Changing a nanobody at a loop-rich site on a DUF2141 protein

A surface made mostly of loops poses a mixed chemical problem. Here prolines, methionines and aromatic rings lie among lysines and exposed backbone, so a binder has to cover greasy patches without stranding the polar groups beside them. The target is a DUF2141 domain-containing protein from Salinimicrobium, and the binder is a nanobody whose binding loops are called CDR1, CDR2 and CDR3. All structures and outcomes here are computational predictions about the interface, not measurements.

Target sequence: MKNLIYLAFLFLSLGSQAQSADLSVEVSNVSGTKGIVIFSLFNKKNFMGPSPLSSLRAKIKDGLASASFKDLKPGEYGVIALHDKNENGKMDYSVQGMPLEDYGVSNNTLTFGPPQWEDAAFIIESKDKELKIRF

Starting nanobody: QVKLQESGGGLVQPGESLTLSCAVSVRIFSYYYLGWYRQAPGKQREMVASISSNGITDYLDSVKGRFTVSRDNTKNTVKLQMNSLKPEDTAIYYCNAYLPFGPPDGDYWGQGTQVTVSS

Backbone model:
């Protein structure tokens, strides 16, 4: 009995082998050639906050911008893509407080109001993953 | 113009509770990522609690289970319930409102409210 329980614990601990995976992200409908695209990677607790897990800048070529987040641990993530037209590293807002720049969300779910984690979340496991985000 | 006004600070004994409140005068409050930060004398300002536009919370490890952050999108307020207060919680507490993709340290801060826990 003890040995069988001990072996079951060993198998459970081995079954969750920590691997890393790369996440490729792409926007293919960027308007114009001005600026860059910023891809920001989040977990649930920091979604849309000031401290993303990682941010990558991508040049725009023929309406396309892409980047790769390397060595991600298994877990839930969300990605926001922002067309930073004036390269100031942030979203520009009007004097009335409305966003002035294009952005997209992982899974491409359209919502009224701010992006929701439940709609943006995706799972990274052991395989590399590709996301196509639309503006 | 954005204005943040904290209230609810004061002097308390160890083990007691305080509720901090922050009124945030902004147009699209529901978009803001809100937080409470604190700064003790001679220390760097640190995040204590945050709450996303989706209501998802995060906490400094040392306050987990004792502090609760909440927001009311109809009253444009964010609150910090602080239970089981300890002398090490003594600090000026600042309300912060961050508009997504703004500067890392946020654009909008309150003036702060003093919390003092007797030793």
């Amino acid at each position: 009995m003890k040995n069988l329980i001990y072996l079951a614990f060993l198998f459970l601990s081995l079954g969750s082998q920590a691997q890393s995976a790369d996440l490729s992200v792409e926007v293919s409908n960027v308007s114009g050639t001005k600026g860059i695209v910023i891809f920001s990677l989040f977990n649930k607790k920091n979604f849309m906050g000031p401290s993303p897990l990682s941010s990558l800048r991508a040049k725009i070529k023929d309406g396309l911008a892409s980047a790769s987040f390397k060595d991600l641990k298994p877990g839930e993530y969300g990605v926001i893509a922002l067309h930073d037209k004036n390269e100031n590293g942030k979203m520009d807002y009007s004097v009335q407080g409305m966003p002035l720049e294009d952005y997209g969300v992982s899974n491409n779910t359209l919502t009224f109001g701010p992006p929701q984690w439940e709609d943006a979340a995706f799972i990274i496991e052991s395989k590399d993953k590709e996301l196509k985000i639309r503006f | 113009q954005v204005k943040l006004q904290e209230s609810g600070g004061g002097l308390v004994q160890p083990g007691e509770s305080l509720t901090l409140s922050c009124a945030v005068s902004v147009r699209i409050f529901s978009y803001y990522y809100l937080g409470w930060y604190r700064q003790a004398p001679g220390k760097q300002r640190e995040m204590v609690a945050s709450i996303s536009s989706n209501g998802i919370t995060d906490y400094l490890d040392s306050v987990k289970g004792r502090f609760t952050v909440s927001r009311d999108n109809t009253k444009n307020t964010v609150k910090l319930q602080m239970n089981s207060l300890k002398p090490e919680d003594t600090a000026i507490y600042y309300c912060n409102a961050y508009l997504p993709f703004g500067p890392p340290d946020g654009d909008y801060w309150g003036q702060g409210t003093q919390v003092t826990v007797s030793s």

Residues are numbered sequentially along each chain, not by an antibody scheme. Every change is in the nanobody, and each variant is compared with the parent sequence, the best design up to that point.

N54L puts a hydrocarbon side chain in CDR2, where the asparagine hydrogen bonds to the backbone of target P115 and W117 and also to target Q116. The binding outlook is likely negative. No reliable pose emerges, and the parent sequence stays. Leucine is similar in size but its side chain cannot hydrogen bond, which probably leaves those target groups without a partner.

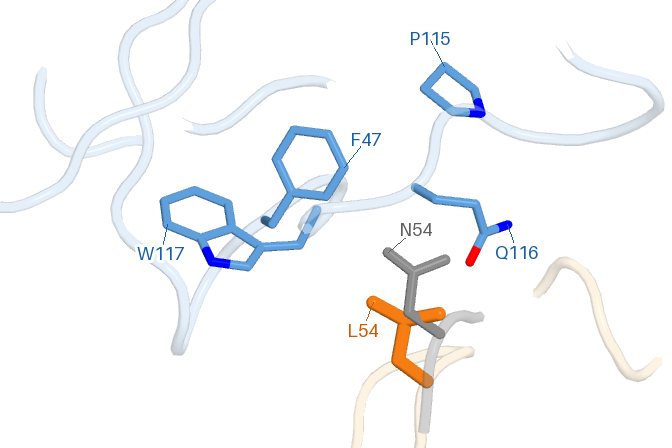
N54L near target F47, P115, Q116 and W117, with the old side chain gray, the new one orange and target residues blue. These views use one predicted model apiece and draw its polar contacts as dashes; only those that persist from model to model count as bonds in the text.

S52Y and S53M together enlarge the CDR2 serines, of which S52 grazes target F47 and S53 rests against target P114. Binding under this pair is predicted to be severely impaired. The complex cannot be modelled with confidence, and both changes are dropped. Crowding is a plausible cause, though either residue could be responsible.

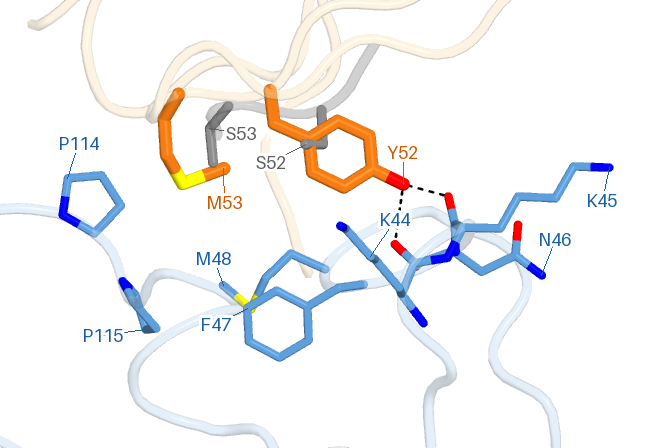
S52Y and S53M beside target K44 through M48, P114 and P115.

P104Y replaces a CDR3 proline that only brushes target P50. In this variant, the modelled bond with the target is about as strong as in the parent sequence, which is retained. The tyrosine skims target N88 and G89, while nanobody R27 loses touch with target Q96. A large ring seems to add little where it is hardly buried.

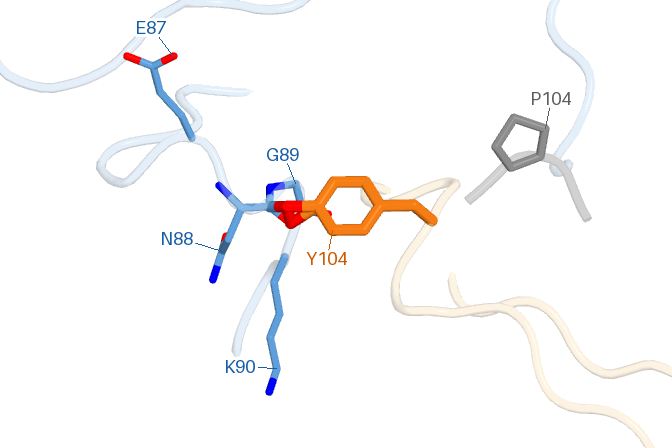
P104Y near target E87, N88, G89 and K90, with the old binder laid onto the new pose.

Y33Q removes a CDR1 tyrosine that hydrogen bonds to the backbone of target K45 and lies against target N46, G49 and P50. The outlook for binding is likely negative. The variant has no dependable pose and is set aside. Glutamine can hydrogen bond, but probably cannot replace the reach and flat surface of the tyrosine.

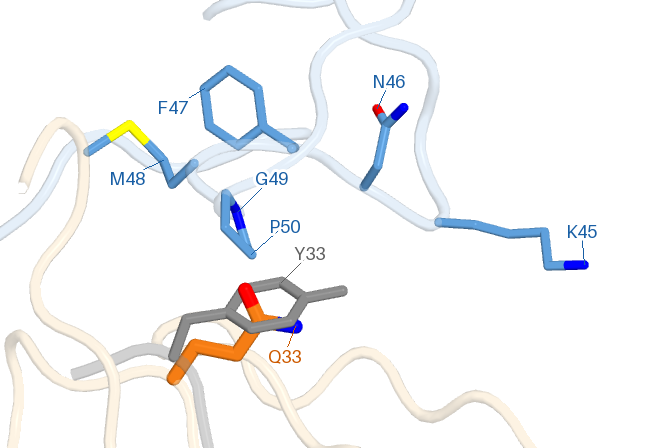
Y33Q beside the target loop from K45 to P50.

I56F introduces an aromatic ring in CDR2, where isoleucine contacts target K44 and W117. Predicted binding under I56F is improved, and this becomes the parent sequence. Phenylalanine keeps the same neighbours, although nanobody N54 gives up its hydrogen bond to target Q116. The ring may simply fit better against the tryptophan and the hydrocarbon stretch of the lysine.

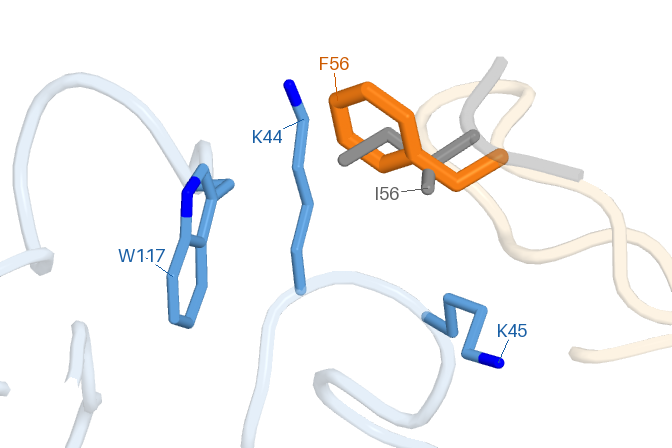
I56F with target K44, K45 and W117.

Y33H and P100K are made together. The tyrosine lines the target loop from K45 to P50, while the CDR3 proline touches target M48 and hydrogen bonds through its backbone to target Y93. The expected bond with the target is far weaker than in the parent sequence. No credible pose is found, and neither change is kept. A shorter ring and a charge beside methionine could each do harm, but their effects cannot be separated.

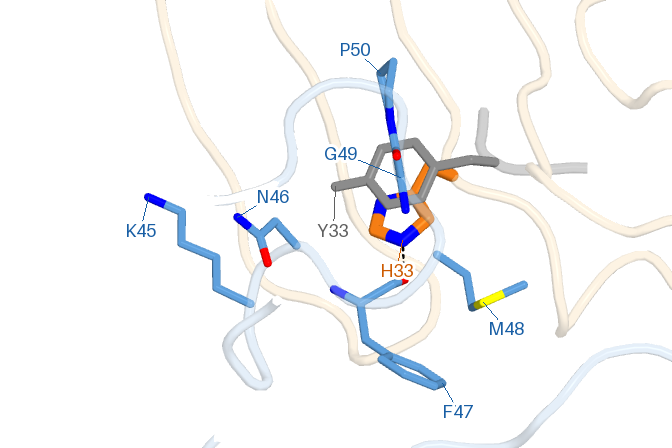
The Y33H change of this pair, with target K45 through P50.

F101L shrinks a CDR3 side chain that nestles among target M48, I80, L82 and M91. Its binding outlook is likely negative. The pose becomes uncertain, so phenylalanine stays. Leucine is also hydrophobic, which suggests that this pocket needs the volume or flat shape of a ring as well.

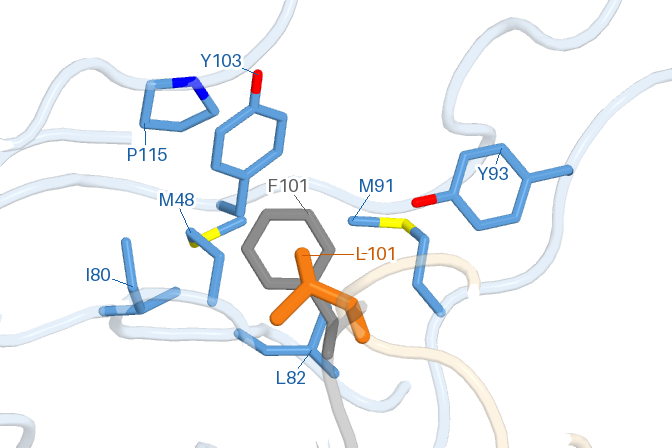
F101L among target M48, I80, L82, M91, Y93, Y103 and P115.

D58V removes a negative charge from CDR2, where the aspartate forms a salt bridge with target K45. Binding under D58V is predicted to be greatly impaired. The variant yields no trustworthy pose and is discarded. Valine offers nothing to the charged tip of the lysine, so the lost pairing is the likely reason.

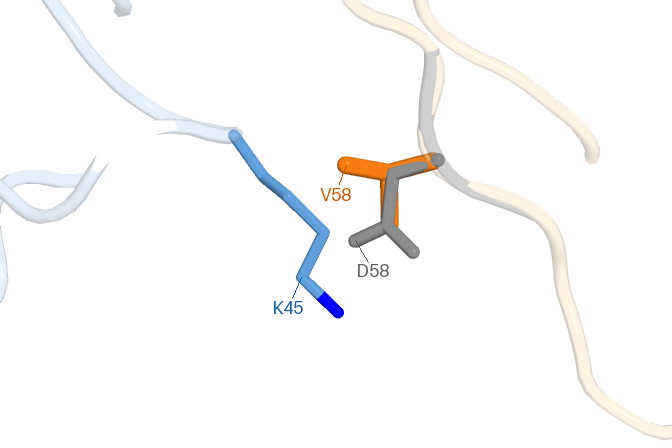
D58V and target K45, with the variant laid onto the earlier design's pose.

P100V alters only the CDR3 proline that meets target M48 and Y93. In this variant, the computed bond with the target is weaker than in the parent sequence, so proline remains. Valine preserves both the methionine contact and the backbone hydrogen bond, but nanobody F101 slips away from target M48. Proline's rigid ring may help to hold its neighbour in place.

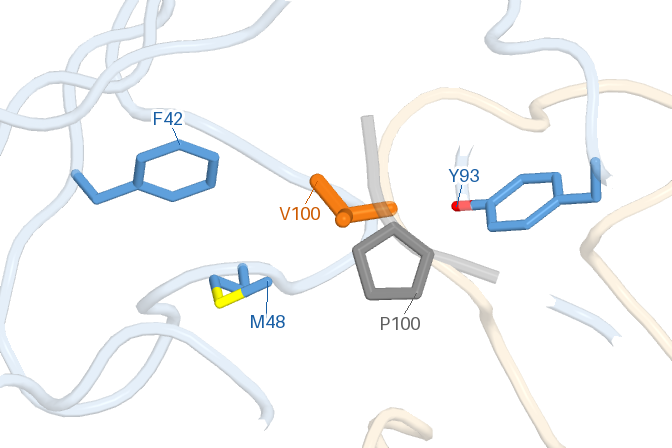
P100V near target F42, M48 and Y93.

F56W enlarges the ring that lies against target K44 and W117. The binding outlook is likely very negative. With no convincing pose, the change is not carried forward. Since phenylalanine outperforms isoleucine here, the space seems to suit a single ring, while tryptophan may be too wide.

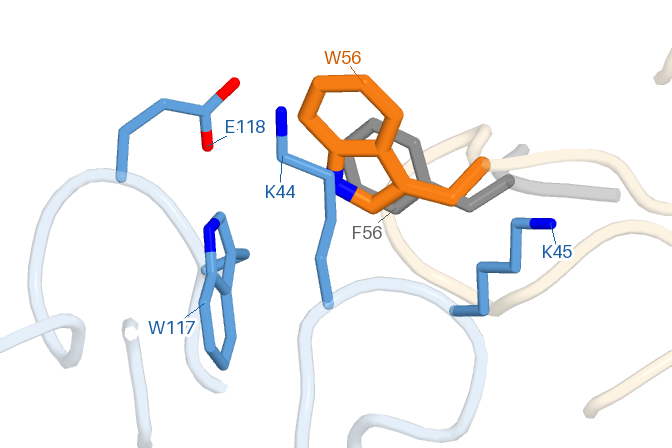
F56W beside target K44, K45, W117 and E118.

N54V places a short, branched hydrocarbon where asparagine bonds to the backbone of target P115 and W117 and leans on Q116. Modelled binding under N54V is severely impaired. Its pose is unresolved, and asparagine stays. Like leucine, valine has no side-chain hydrogen bonding, and branching next to the backbone may also strain the loop.

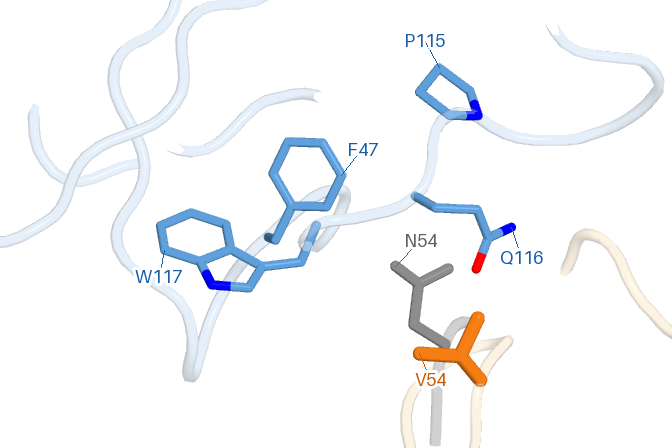
N54V near target F47, P115, Q116 and W117.

Y31W widens a CDR1 ring that rests on target G113 and P114. In the Y31W variant, the predicted bond with the target is far stronger than in the parent sequence, which it replaces. Tryptophan keeps those contacts and extends to target M48 and P115. Elsewhere, nanobody I28 meets target Y93 and nanobody P103 meets target K90. Prolines stack well against aromatic faces, and the broader ring probably covers this patch more fully.

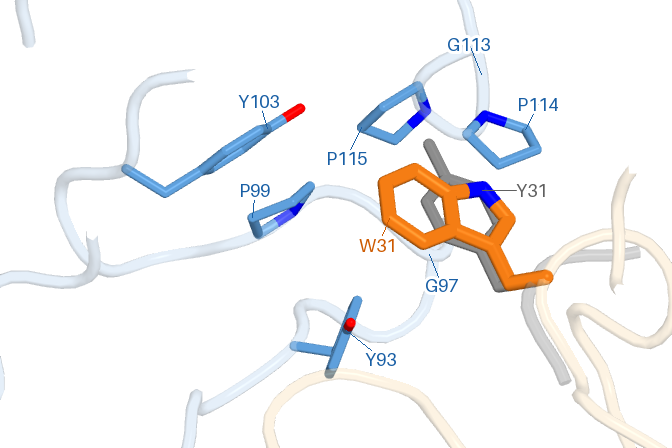
Y31W among target Y93, G97, P99, Y103, G113, P114 and P115.

Y33S cuts back the tyrosine that spans target N46, G49 and P50 and bonds to the backbone of K45. Its binding outlook is likely strongly negative, and tyrosine is retained. Serine finds a hydrogen bond to the backbone of target M48, but the original contacts disappear. A hydroxyl apparently cannot stand in for the whole side chain.

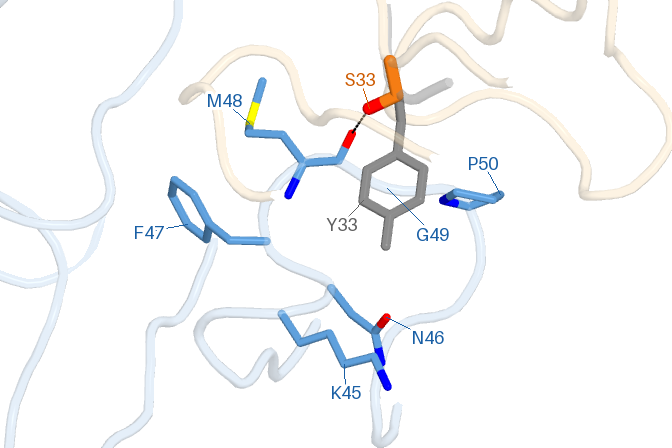
Y33S beside target K45 through P50.

S30N in CDR1 and G102D in CDR3 alter marginal residues: the serine just reaches target P114, and the glycine skirts target G89 and K90. Binding under the pair is predicted to be improved, and both enter the parent sequence. N30 remains peripheral, while D102 forms a salt bridge with target K90. Nanobody F101 gains contact with target L82 but loses a backbone hydrogen bond to target M91. The charge pair is a plausible explanation, though neither change is tested alone.

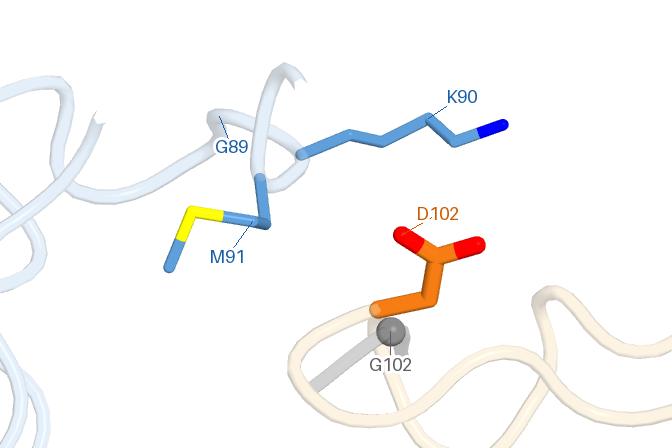
The G102D change of this pair, with target G89, K90 and M91.

N54E brings a longer, charged side chain to the asparagine's place beside target P115, Q116 and W117. The modelled bond with the target is about as strong as in the parent sequence, which stands. Glutamate touches target Q116 and W117 and keeps the hydrogen bond to the W117 backbone. The bond to target P115 goes, as does the contact of nanobody S53 with target P114. Still reaching the W117 backbone may be what makes the change tolerable.

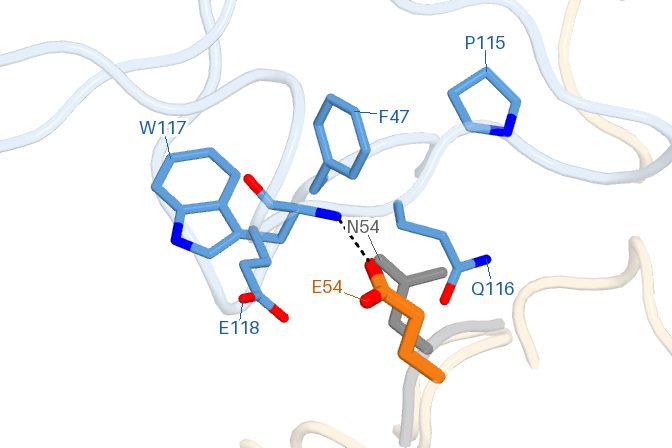
N54E near target F47 and P115 through E118.

N54T substitutes a short, branched alcohol for the same backbone-binding asparagine. The outlook for binding is likely very negative, and the change is dropped. Threonine touches target Q116 but makes neither backbone hydrogen bond, and a new contact between nanobody R27 and target V95 does not compensate. Polarity seems to help here only when it can reach the target backbone.

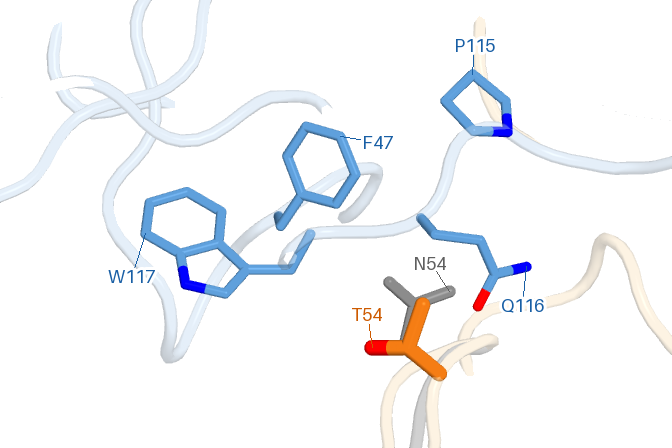
N54T near target F47, P115, Q116 and W117.

I28M is combined with N54E, changing a CDR1 isoleucine that contacts target Y93 along with the asparagine beside target P115 to W117. Predicted binding under this pair is impaired, so neither is adopted. Methionine touches target G97 as well as Y93, and E54 behaves as before. Because N54E alone is about neutral in the same parent sequence, suspicion falls on I28M or the combination, but the contacts do not explain the decline.

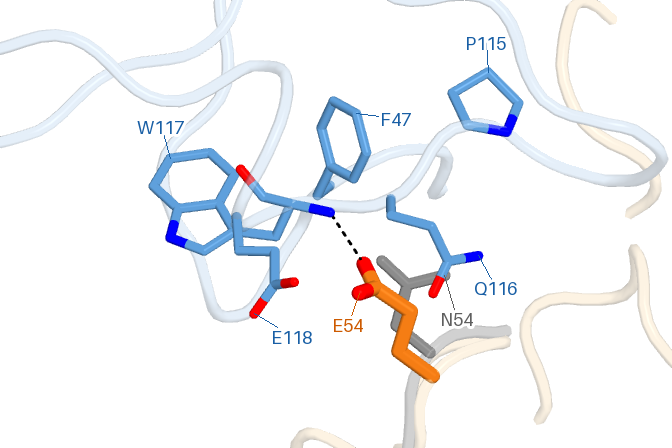
The N54E change of this pair, with target F47 and P115 through E118.

S53V and F101V replace the serine beside target P114 and the phenylalanine enclosed by target M48, I80, L82, M91 and Y103. The expected bond with the target is weaker than in the parent sequence, which is kept. V53 only skims target P114 and P115, and V101 holds just target M91. Nanobody Y33 and N54 gain contacts, but nanobody W31 and P100 lose theirs with target Y93, and nanobody D102 approaches the like-charged target E101. An underfilled pocket would agree with F101L, though S53V may contribute.

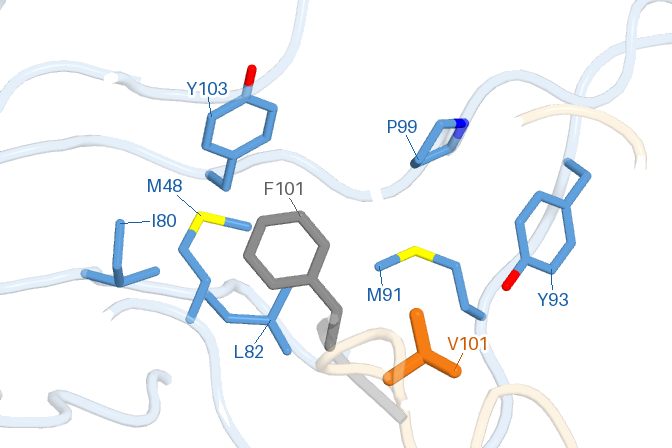
The F101V change of this pair among target M48, I80, L82, M91, Y93, P99 and Y103.

The best design overall carries S30N, Y31W, I56F and G102D. It is predicted to bind far better than the starting nanobody, and its interface is modelled with confidence.

Final nanobody: QVKLQESGGGLVQPGESLTLSCAVSVRIFNWYYLGWYRQAPGKQREMVASISSNGFTDYLDSVKGRFTVSRDNTKNTVKLQMNSLKPEDTAIYYCNAYLPFDPPDGDYWGQGTQVTVSS

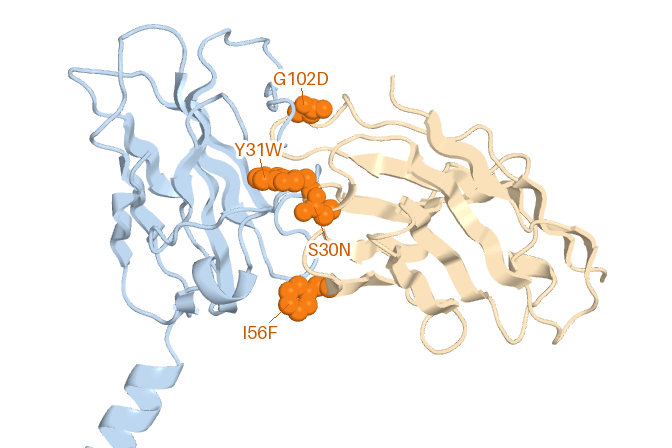
The final complex, with the target pale blue, the binder pale orange and the side chains that differ from the start as orange spheres.

On this target, the predictions favor aromatic rings matched to their sites. Nanobody position 31 does best with tryptophan, which in the final model spreads over target Y93, P99 and G113 to P115. Position 33 favors tyrosine along the target loop from K45 to P50. Phenylalanine suits both position 56, against target K44 and W117, and position 101, in the pocket around target M48, I80, L82 and M91, with proline preferred beside it at 100.

The favored polar residues have definite partners. Nanobody D58 pairs with target K45, and D102 with target K90, although the benefit of D102 is seen only together with N30. Position 54 needs a side chain that hydrogen bonds to the target backbone at W117, as asparagine and glutamate do.

The predictions argue against shrinking the rings at nanobody positions 33 and 101, tryptophan at 56, losing the charge at 58, leucine, valine or threonine at 54, and enlarging 52 and 53 together.